The target was an LmbE-like protein, or possibly a single domain of one. Its binding site combined exposed strands with neighbouring loops and helices, and the starting binder was a 70-residue miniprotein.

Target sequence: MSETSPRLFIVSPHFDDAVFSCGALLAAHPDAAVCTVFAAPPEQPMHTEWDKKSGFTDAQQAIHERTREDNRALEVLDAIPLRMPFRDSQYSDSPSISKLAAALEETIYRTTANTLLMPLGLYHDDHVRVFEACCEILPRLSHLTWFGYEEAIHRRTPGVVQARLADLAQRGIVATPAHPSAAGHTIDLQRRAQLKREAVNAYESQLRAFGAGNYDDIFATERYWQLSVGRRVKK

Starting binder: MYRFRDPDGDEVYLITDESFDRLMDLAADYSPSELIALYEEGELDFDESERALFEAYAESYAEAAEEERR

Predicted complex (target, then binder):
Amino acid sequence: MSETSPRLFIVSPHFDDAVFSCGALLAAHPDAAVCTVFAAPPEQPMHTEWDKKSGFTDAQQAIHERTREDNRALEVLDAIPLRMPFRDSQYSDSPSISKLAAALEETIYRTTANTLLMPLGLYHDDHVRVFEACCEILPRLSHLTWFGYEEAIHRRTPGVVQARLADLAQRGIVATPAHPSAAGHTIDLQRRAQLKREAVNAYESQLRAFGAGNYDDIFATERYWQLSVGRRVKK
Amino acid sequence: MYRFRDPDGDEVYLITDESFDRLMDLAADYSPSELIALYEEGELDFDESERALFEAYAESYAEAAEEERR
């Protein structure tokens, strides 16, 4: 009889995104892989408004310190960090979708994951690019179980989730409400929420940049959609 | 409130934020077959909107299980 426990691979556009949106899920699945796509610093020193709001003097300091924050958060959750060499759009021109997809697929291949979590690509351009790359991979790896997660904070933009669901349907991807957790986990919901709060609080620079009162949605219920390639709809 | 379409494209389901969140909380601890069993035993108290969402969820699970057996 085959094991039904999910071995999770969560695609995180930036440091923090997977923990903000999926931290309670991660608390229930030790050894989950969290793959940060835009994890690299620029080659030359530079200054951005977001890094300044975060309390950093330049992008090198920002990436160094955000990596340390991510390490602490993932240690709380017993998750495994994976990091790709792409740069945040605040630092450089975005890579092509096909380049992102190829690199991400190669990273997935090096793991034993059977369950993939991708961002729905809500609002932020980097999240949209990661969503697009994942959509290219999904048909090639459709034997794996795929979920989209609603990105915390961004999901509050009016109409953005509904517009994405319509976009998925046009791509021939069926999205159904569903949760990635396997039955029989021993960590109760209160403990998962406690661990998520601890992990989220490790991202001190990012909570500072958002500002008090602007990130309560991180602690609201996590929402997931199971994704599968459906039949072509005639129109 | 969200609208979503079943896999065959003929039905549109409406879900409130409250009903979606309740499904997520339950599905975090219970498999679909456990939820079906609890529902059939009368252990889950759903209002009419939540029952419709749960029935759509359970039907989707049953269809996936049938396809796996092929």
């Amino acid at each position: 009889m085959s094991e039904t426990s999910p071995r999770l691979f969560i695609v995180s556009p930036h440091f923090d995104d997977a923990v903000f949106s999926c931290g309670a899920l991660l608390a229930a699945h030790p050894d989950a892989a969290v793959c940060t796509v835009f994890a690299a610093p620029p080659e030359q020193p530079m200054h951005t408004e977001w890094d300044k709001k975060s309390g950093f003097t330049d992008a090198q300091q920002a990436i160094h310190e955000r990596t340390r924050e991510d390490n602490r958060a993932l240690e709380v959750l017993d998750a495994i960090p994976l990091r790709m060499p792409f740069r945040d759009s605040q630092y450089s021109d975005s890579p092509s979708i096909s380049k992102l997809a190829a690199a991400l697929e190669e990273t997935i291949y090096r793991t034993t994951a059977n369950t993939l979590l991708m961002p729905l690509g809500l609002y932020h351009d980097d999240h949209v690019r990661v969503f697009e790359a994942c959509c290219e991979i999904l048909p090639r790896l459709s034997h794996l179980t795929w979920f989209g997660y609603e990105e915390a904070i961004h999901r509050r933009t009016p109409g953005v989730v509904q517009a994405r669901l319509a976009d998925l349907a046009q791509r021939g991807i069926v999205a159904t409400p569903a949760h990635p957790s396997a039955a029989g986990h021993t960590i109760d919901l209160q403990r998962r929420a406690q661990l998520k709060r601890e992990a989220v609080n490790a991202y001190e620079s990012q909570l500072r940049a958002f500002g008090a009162g602007n990130y309560d949605d991180i602690f609201a219920t996590e929402r997931y959609w199971q994704l599968s390639v459906g039949r072509r709809v005639k129109k | 409130m969200y609208r979503f379409r079943d896999p065959d494209g003929d039905e549109v389901y409406l879900i409130t934020d409250e009903s979606f969140d309740r499904l997520m909380d339950l599905a975090a601890d219970y498999s679909p077959s456990e939820l079906i069993a609890l529902y059939e035993e009368g252990e889950l108290d759903f209002d009419e909107s939540e029952r419709a969402l749960f029935e759509a969820y359970a039907e989707s699970y049953a269809e996936a299980a049938e396809e796996e057996r092929r």

None of these binders was made or assayed; all structures and binding effects were computed.

At the start, the binder's first strand placed Y2 against target V161 and R223, and F4 against target P177 and W225. Its first helix crossed the site, with D17 and D21 forming salt bridges to target R223, F20 and M24 supplying nonpolar contact, and D29 pairing with target R192. Its third helix rested on target T176 and A178. Each trial altered the current lead, the best design up to that point.

The first trial made the swap A56I in the third helix, where alanine had no steady contact with the target. Predicted binding went up, and the swap was kept. The isoleucine grazed target P177, and binder S60 gained a hydrogen bond to target T176. The larger nonpolar side chain may have helped seat this helix.

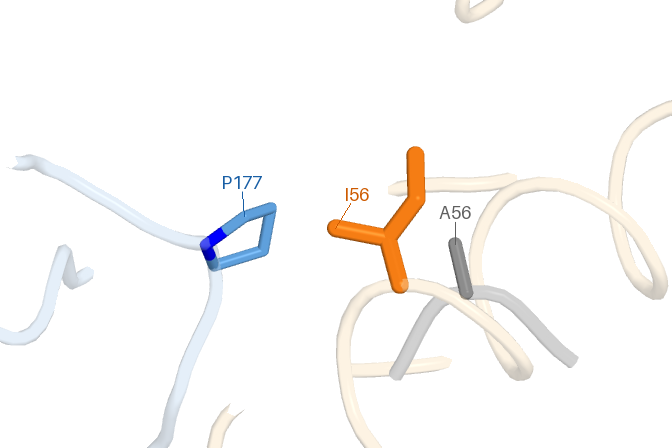
A56I beside target P177, with the old side chain in gray, the new one in orange and target residues in blue. Each close-up shows one of several predicted models, with close polar atoms joined by dashes; a bond that most other predictions lack is treated as absent in the text.

Trial 2 combined R3K, M24A and S31P. Binder R3 had made a backbone hydrogen bond to target Q162, M24 had lain against target A178, T221, R223 and Y224, and S31 had brushed target E3. The predicted result was a setback. In a different pose, K3 lacked steady contact, A24 met target P177, A178 and H179, and P31 met target K235. Losing methionine's reach may have mattered, although the swaps could not be separated.

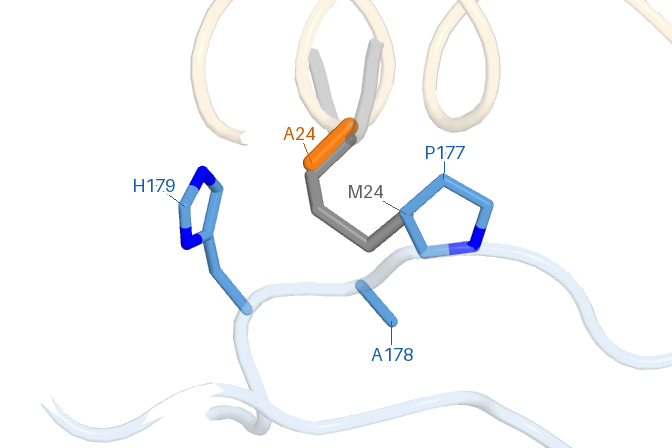
M24A with target P177, A178 and H179, the old binder laid onto the new pose.

Trial 3 introduced Y30L at a loop position that had only skimmed target H185. The variant was predicted to bind about as well, and the lead was unchanged. Leucine made no steady contact, suggesting that the tyrosine had contributed little.

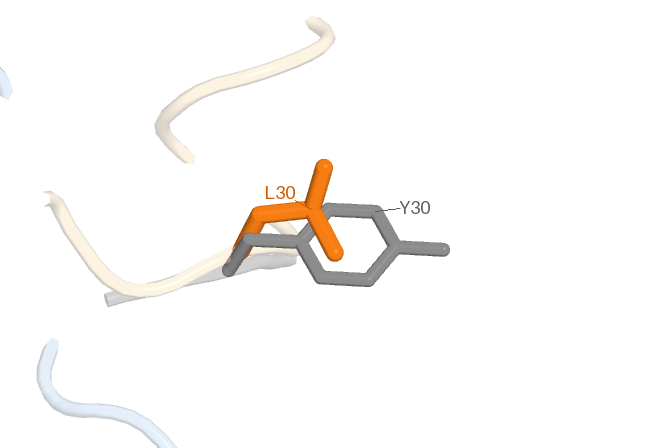
Y30L, with no target residue near enough to draw.

Trial 4 joined A28L, Y30E and E34Y. Binder A28 had sat against target H179 and hydrogen-bonded through its backbone to target R192; Y30 had brushed target H185, and E34 had no stable contact. In the model, this variant engaged the target far less strongly than the lead. L28 kept the alanine's interactions and also reached target A24 and L189, while E30 and Y34 stayed clear. Crowding at position 28 was plausible, but this trial did not isolate it.

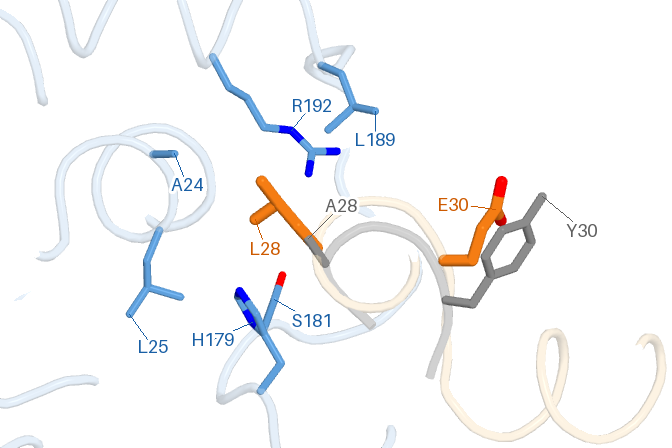
A28L and Y30E with target A24, L25, H179, S181, L189 and R192.

In trial 5, M24F replaced the first-helix methionine lying against target A178, T221, R223 and Y224. Predicted binding fell sharply. Phenylalanine met target P177, R223 and Y224 but no longer A178 or T221. Binder D25 gained a hydrogen bond to target T221, but Y2 lost one to target E150. The rigid ring probably could not follow a surface to which flexible methionine conformed.

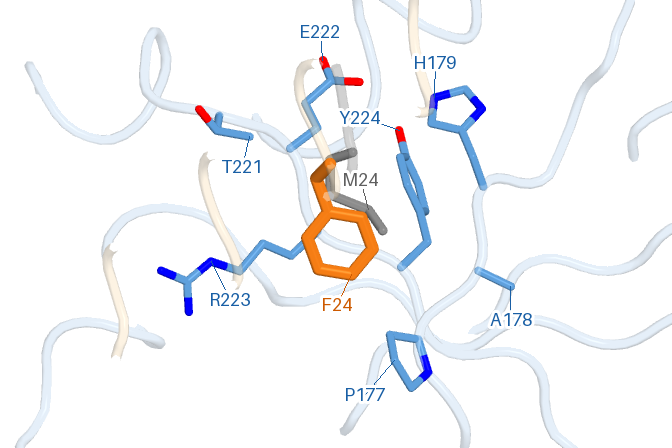
M24F among target P177, A178, H179 and T221 to Y224.

Trial 6 brought together F4I, Y30L and S31P. Binder F4 had covered target T176, P177 and W225, while Y30 and S31 had lightly touched target H185 and E3, respectively. The computed outcome was an improvement, and all three swaps were carried forward. I4 retained target W225, P31 met target A183, L30 had no steady partner, and binder Y2 settled against target E150 and R223. Isoleucine suits strands and proline stiffens loops, so either might have helped; Y30L alone had been neutral.

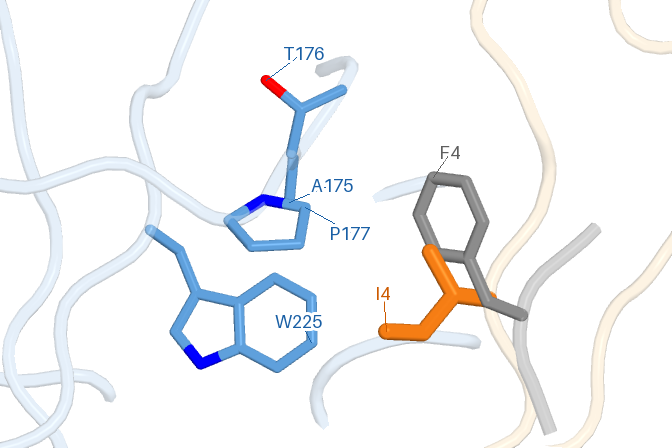
F4I with target A175, T176, P177 and W225.

Trial 7 applied A28I, P32V and E68P. Binder A28 had contacted target H179 and R192, P32 had no steady partner, and E68 had grazed target M1. The variant was predicted to bind far worse. I28 added contact with target L189, V32 and P68 made none, and binder M24 lost target Y224. Bulk at position 28 was again a suspect, though proline could also have disturbed the third helix.

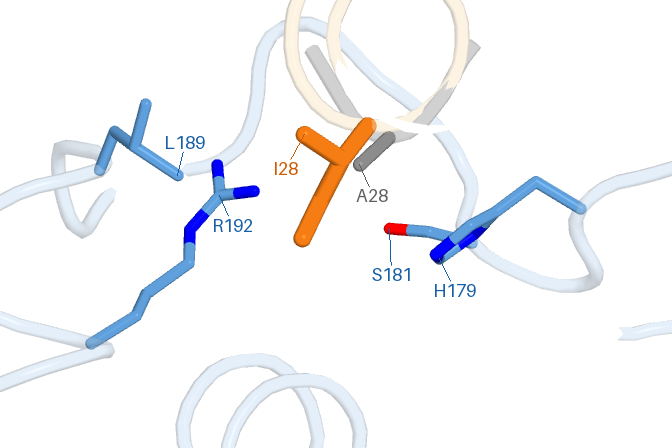
A28I with target H179, S181, L189 and R192.

Trial 8 comprised Y2D, Y57F and E67K. Binder Y2 had hydrogen-bonded to target E150 and R223 while lying against both and W225; Y57 had rested on target A178, and E67 had skimmed target R231. Modelled engagement was much weaker than the lead's. The pose shifted, leaving D2 with only a salt bridge to target R223, while F57 met target P177 and A178 and K67 brushed target S142. Losing the tyrosine's broad contact and placing a negative charge near target E150 offered a likely, though unisolated, explanation.

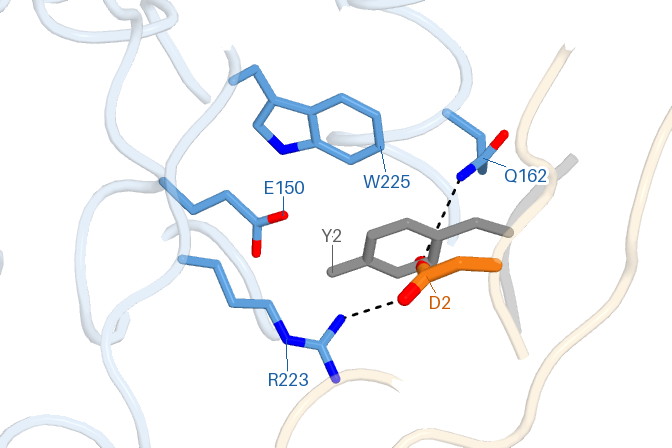
Y2D with target E150, Q162, R223 and W225.

Trial 9 made the swap E67M near the end of the third helix, where glutamate had grazed target R231. Predicted binding was essentially flat, so the lead stood. Methionine had no steady contact, implying that this peripheral charge mattered little.

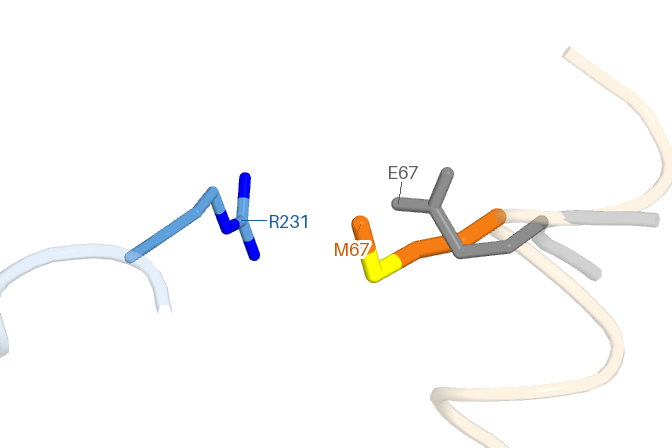
E67M near target R231.

Trial 10 combined I4K, F20I and R69Q. Binder I4 had lain against target W225 and F20 against target P177, R223 and W225, whereas R69 had no stable contact. The prediction was a major setback. No reliable pose emerged, so new contacts could not be assigned. Adding a charge and removing an aromatic ring on the same nonpolar patch may together have undone the interface.

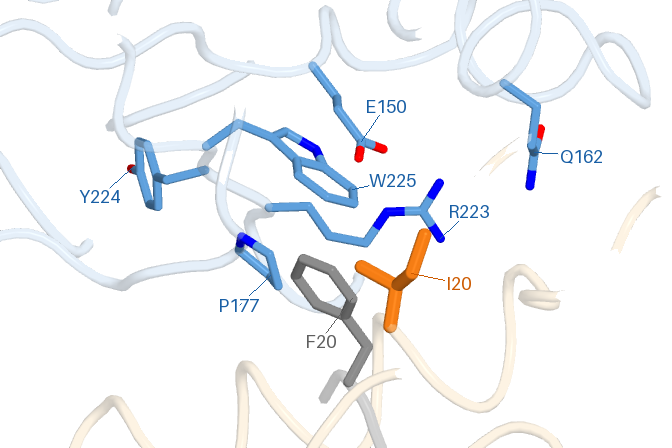
F20I with target E150, Q162, P177, R223, Y224 and W225.

In trial 11, E68D shortened a glutamate that had brushed target M1. The variant was expected to bind about as well and was not adopted. Aspartate kept the charge and lost only that marginal contact, which probably explained the indifference.

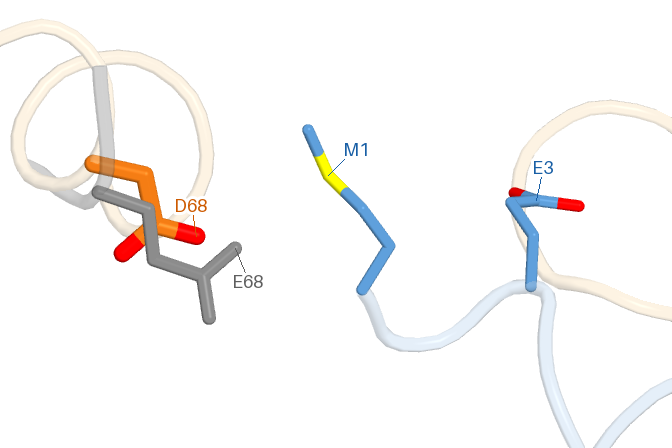
E68D near target M1 and E3.

Trial 12 made A28L alone, replacing the alanine that contacted target H179 and R192. The variant was predicted to engage the target far less strongly. Leucine kept the backbone hydrogen bond and added target L189, but the pose shifted and binder S60 no longer nestled against target T176. Together with trials 4 and 7, this suggested that the first helix approached too closely here to accommodate a large side chain, whatever contacts it added.

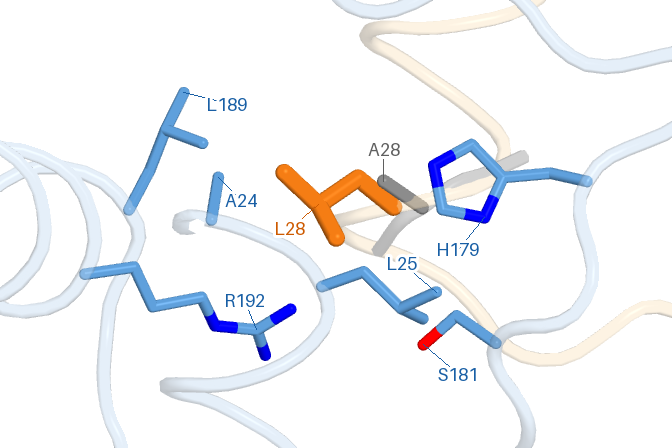
A28L with target A24, L25, H179, S181, L189 and R192.

Trial 13 introduced F46L at a loop residue without steady target contact. Predicted binding rose, and the variant became the current lead. Leucine also stayed off the target, and binder S60 lost its hydrogen bond to target T176, so the contacts did not explain the gain. A change in the binder's internal packing was one possibility.

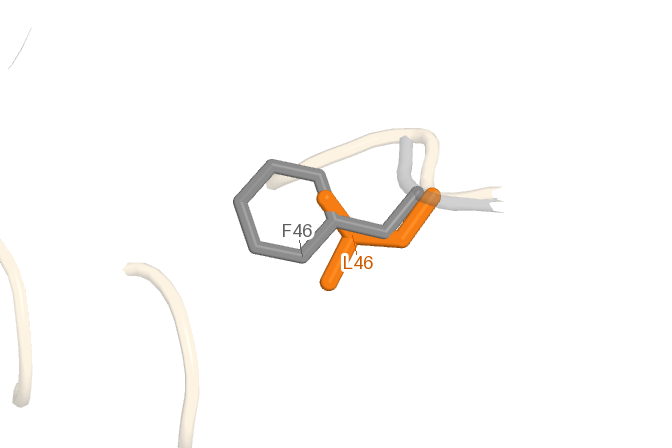
F46L, with no target residue near enough to draw.

Trial 14 placed L23P in the first helix, where leucine had grazed target P177. The computed result was a severe setback, with no dependable pose. Proline lacks the amide hydrogen needed within a helix, and it may have distorted the segment carrying binder F20 and M24.

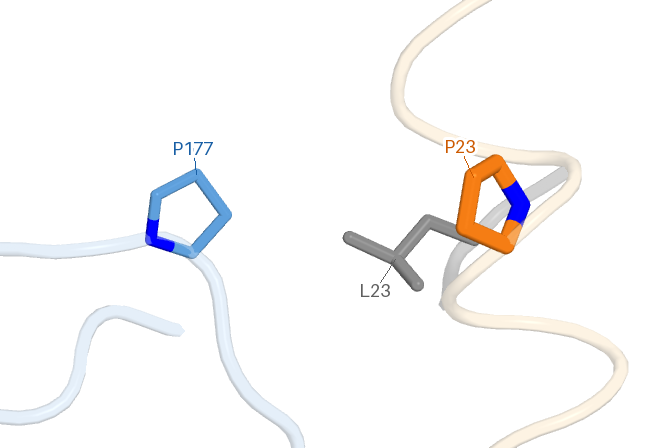
L23P near target P177, the variant laid onto the earlier design's pose.

Trial 15 exchanged the same leucine, at the edge of target P177, through L23E. This variant was predicted to bind far worse and likewise yielded no trustworthy pose. Because glutamate is well tolerated in helices, backbone distortion could not readily explain both results. The leucine more likely supported the binder's nonpolar core, a role its slight target contact concealed.

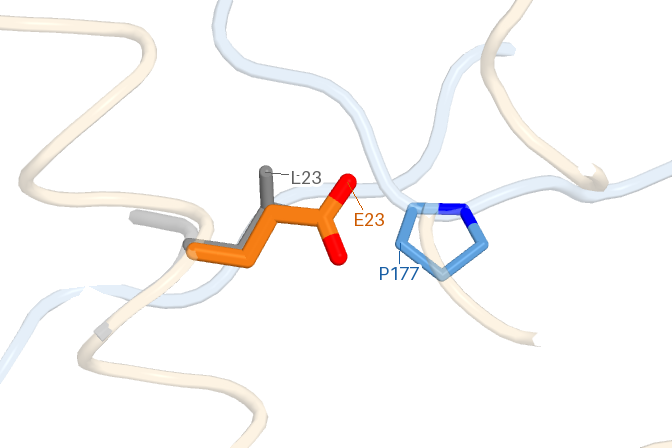
L23E near target P177, the variant laid onto the earlier design's pose.

In trial 16, Y57D replaced the third-helix tyrosine resting on target A178. Modelled engagement was far weaker than the lead's. The pose shifted, aspartate met target P177 instead, and binder D29 lost its salt bridge to target R192. A short, charged side chain was presumably a poor cover for this nonpolar surface.

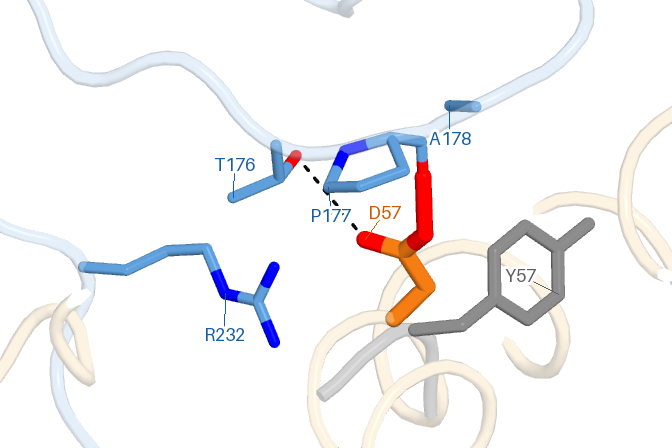
Y57D with target T176, P177, A178 and R232.

Trial 17 made the swap D8S in a loop, where aspartate had no stable target contact. Predicted binding was about level, and the lead was retained. Serine only brushed target K234 and K235, apparently too lightly to matter.

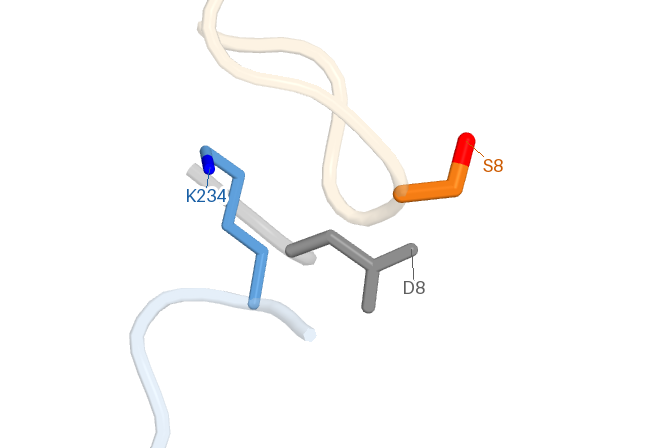
D8S near target K234, the old binder laid onto the new pose.

The best design overall was that of trial 13, carrying F4I, Y30L, S31P, F46L and A56I. Its interface was modelled with confidence, and it was predicted to bind far better than the starting binder.

Final binder: MYRIRDPDGDEVYLITDESFDRLMDLAADLPPSELIALYEEGELDLDESERALFEIYAESYAEAAEEERR

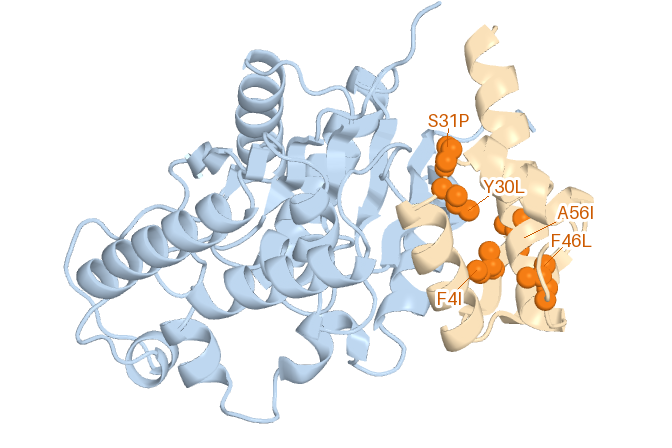
The final complex, with the target in pale blue, the binder in pale orange and side chains that differ from the start as orange spheres.

The predictions favored a binder that covered target P177, A178 and W225 with nonpolar side chains while surrounding target R223 with polar partners. In the best design, binder I4, F20, L53 and Y57 supplied that cover, and flexible M24 stretched from target A178 to Y224. Binder Y2 offered both a ring and hydrogen bonds to target E150 and R223. Acidic D17 and D21 paired with target R223, and D29 with target R192, although these acids were never varied.

The predictions also favored a small residue at binder position 28, beside target H179, and leucine at 23. They argued against bulk at 28, a rigid ring at 24, proline or glutamate at 23, and aspartate at 57. Charges at 2 and 4 and loss of the ring at 20 were suspect, but only on the evidence of combined swaps. Binder positions 8, 30, 67 and 68 tolerated the single swaps tried and appeared to contribute little to the interface.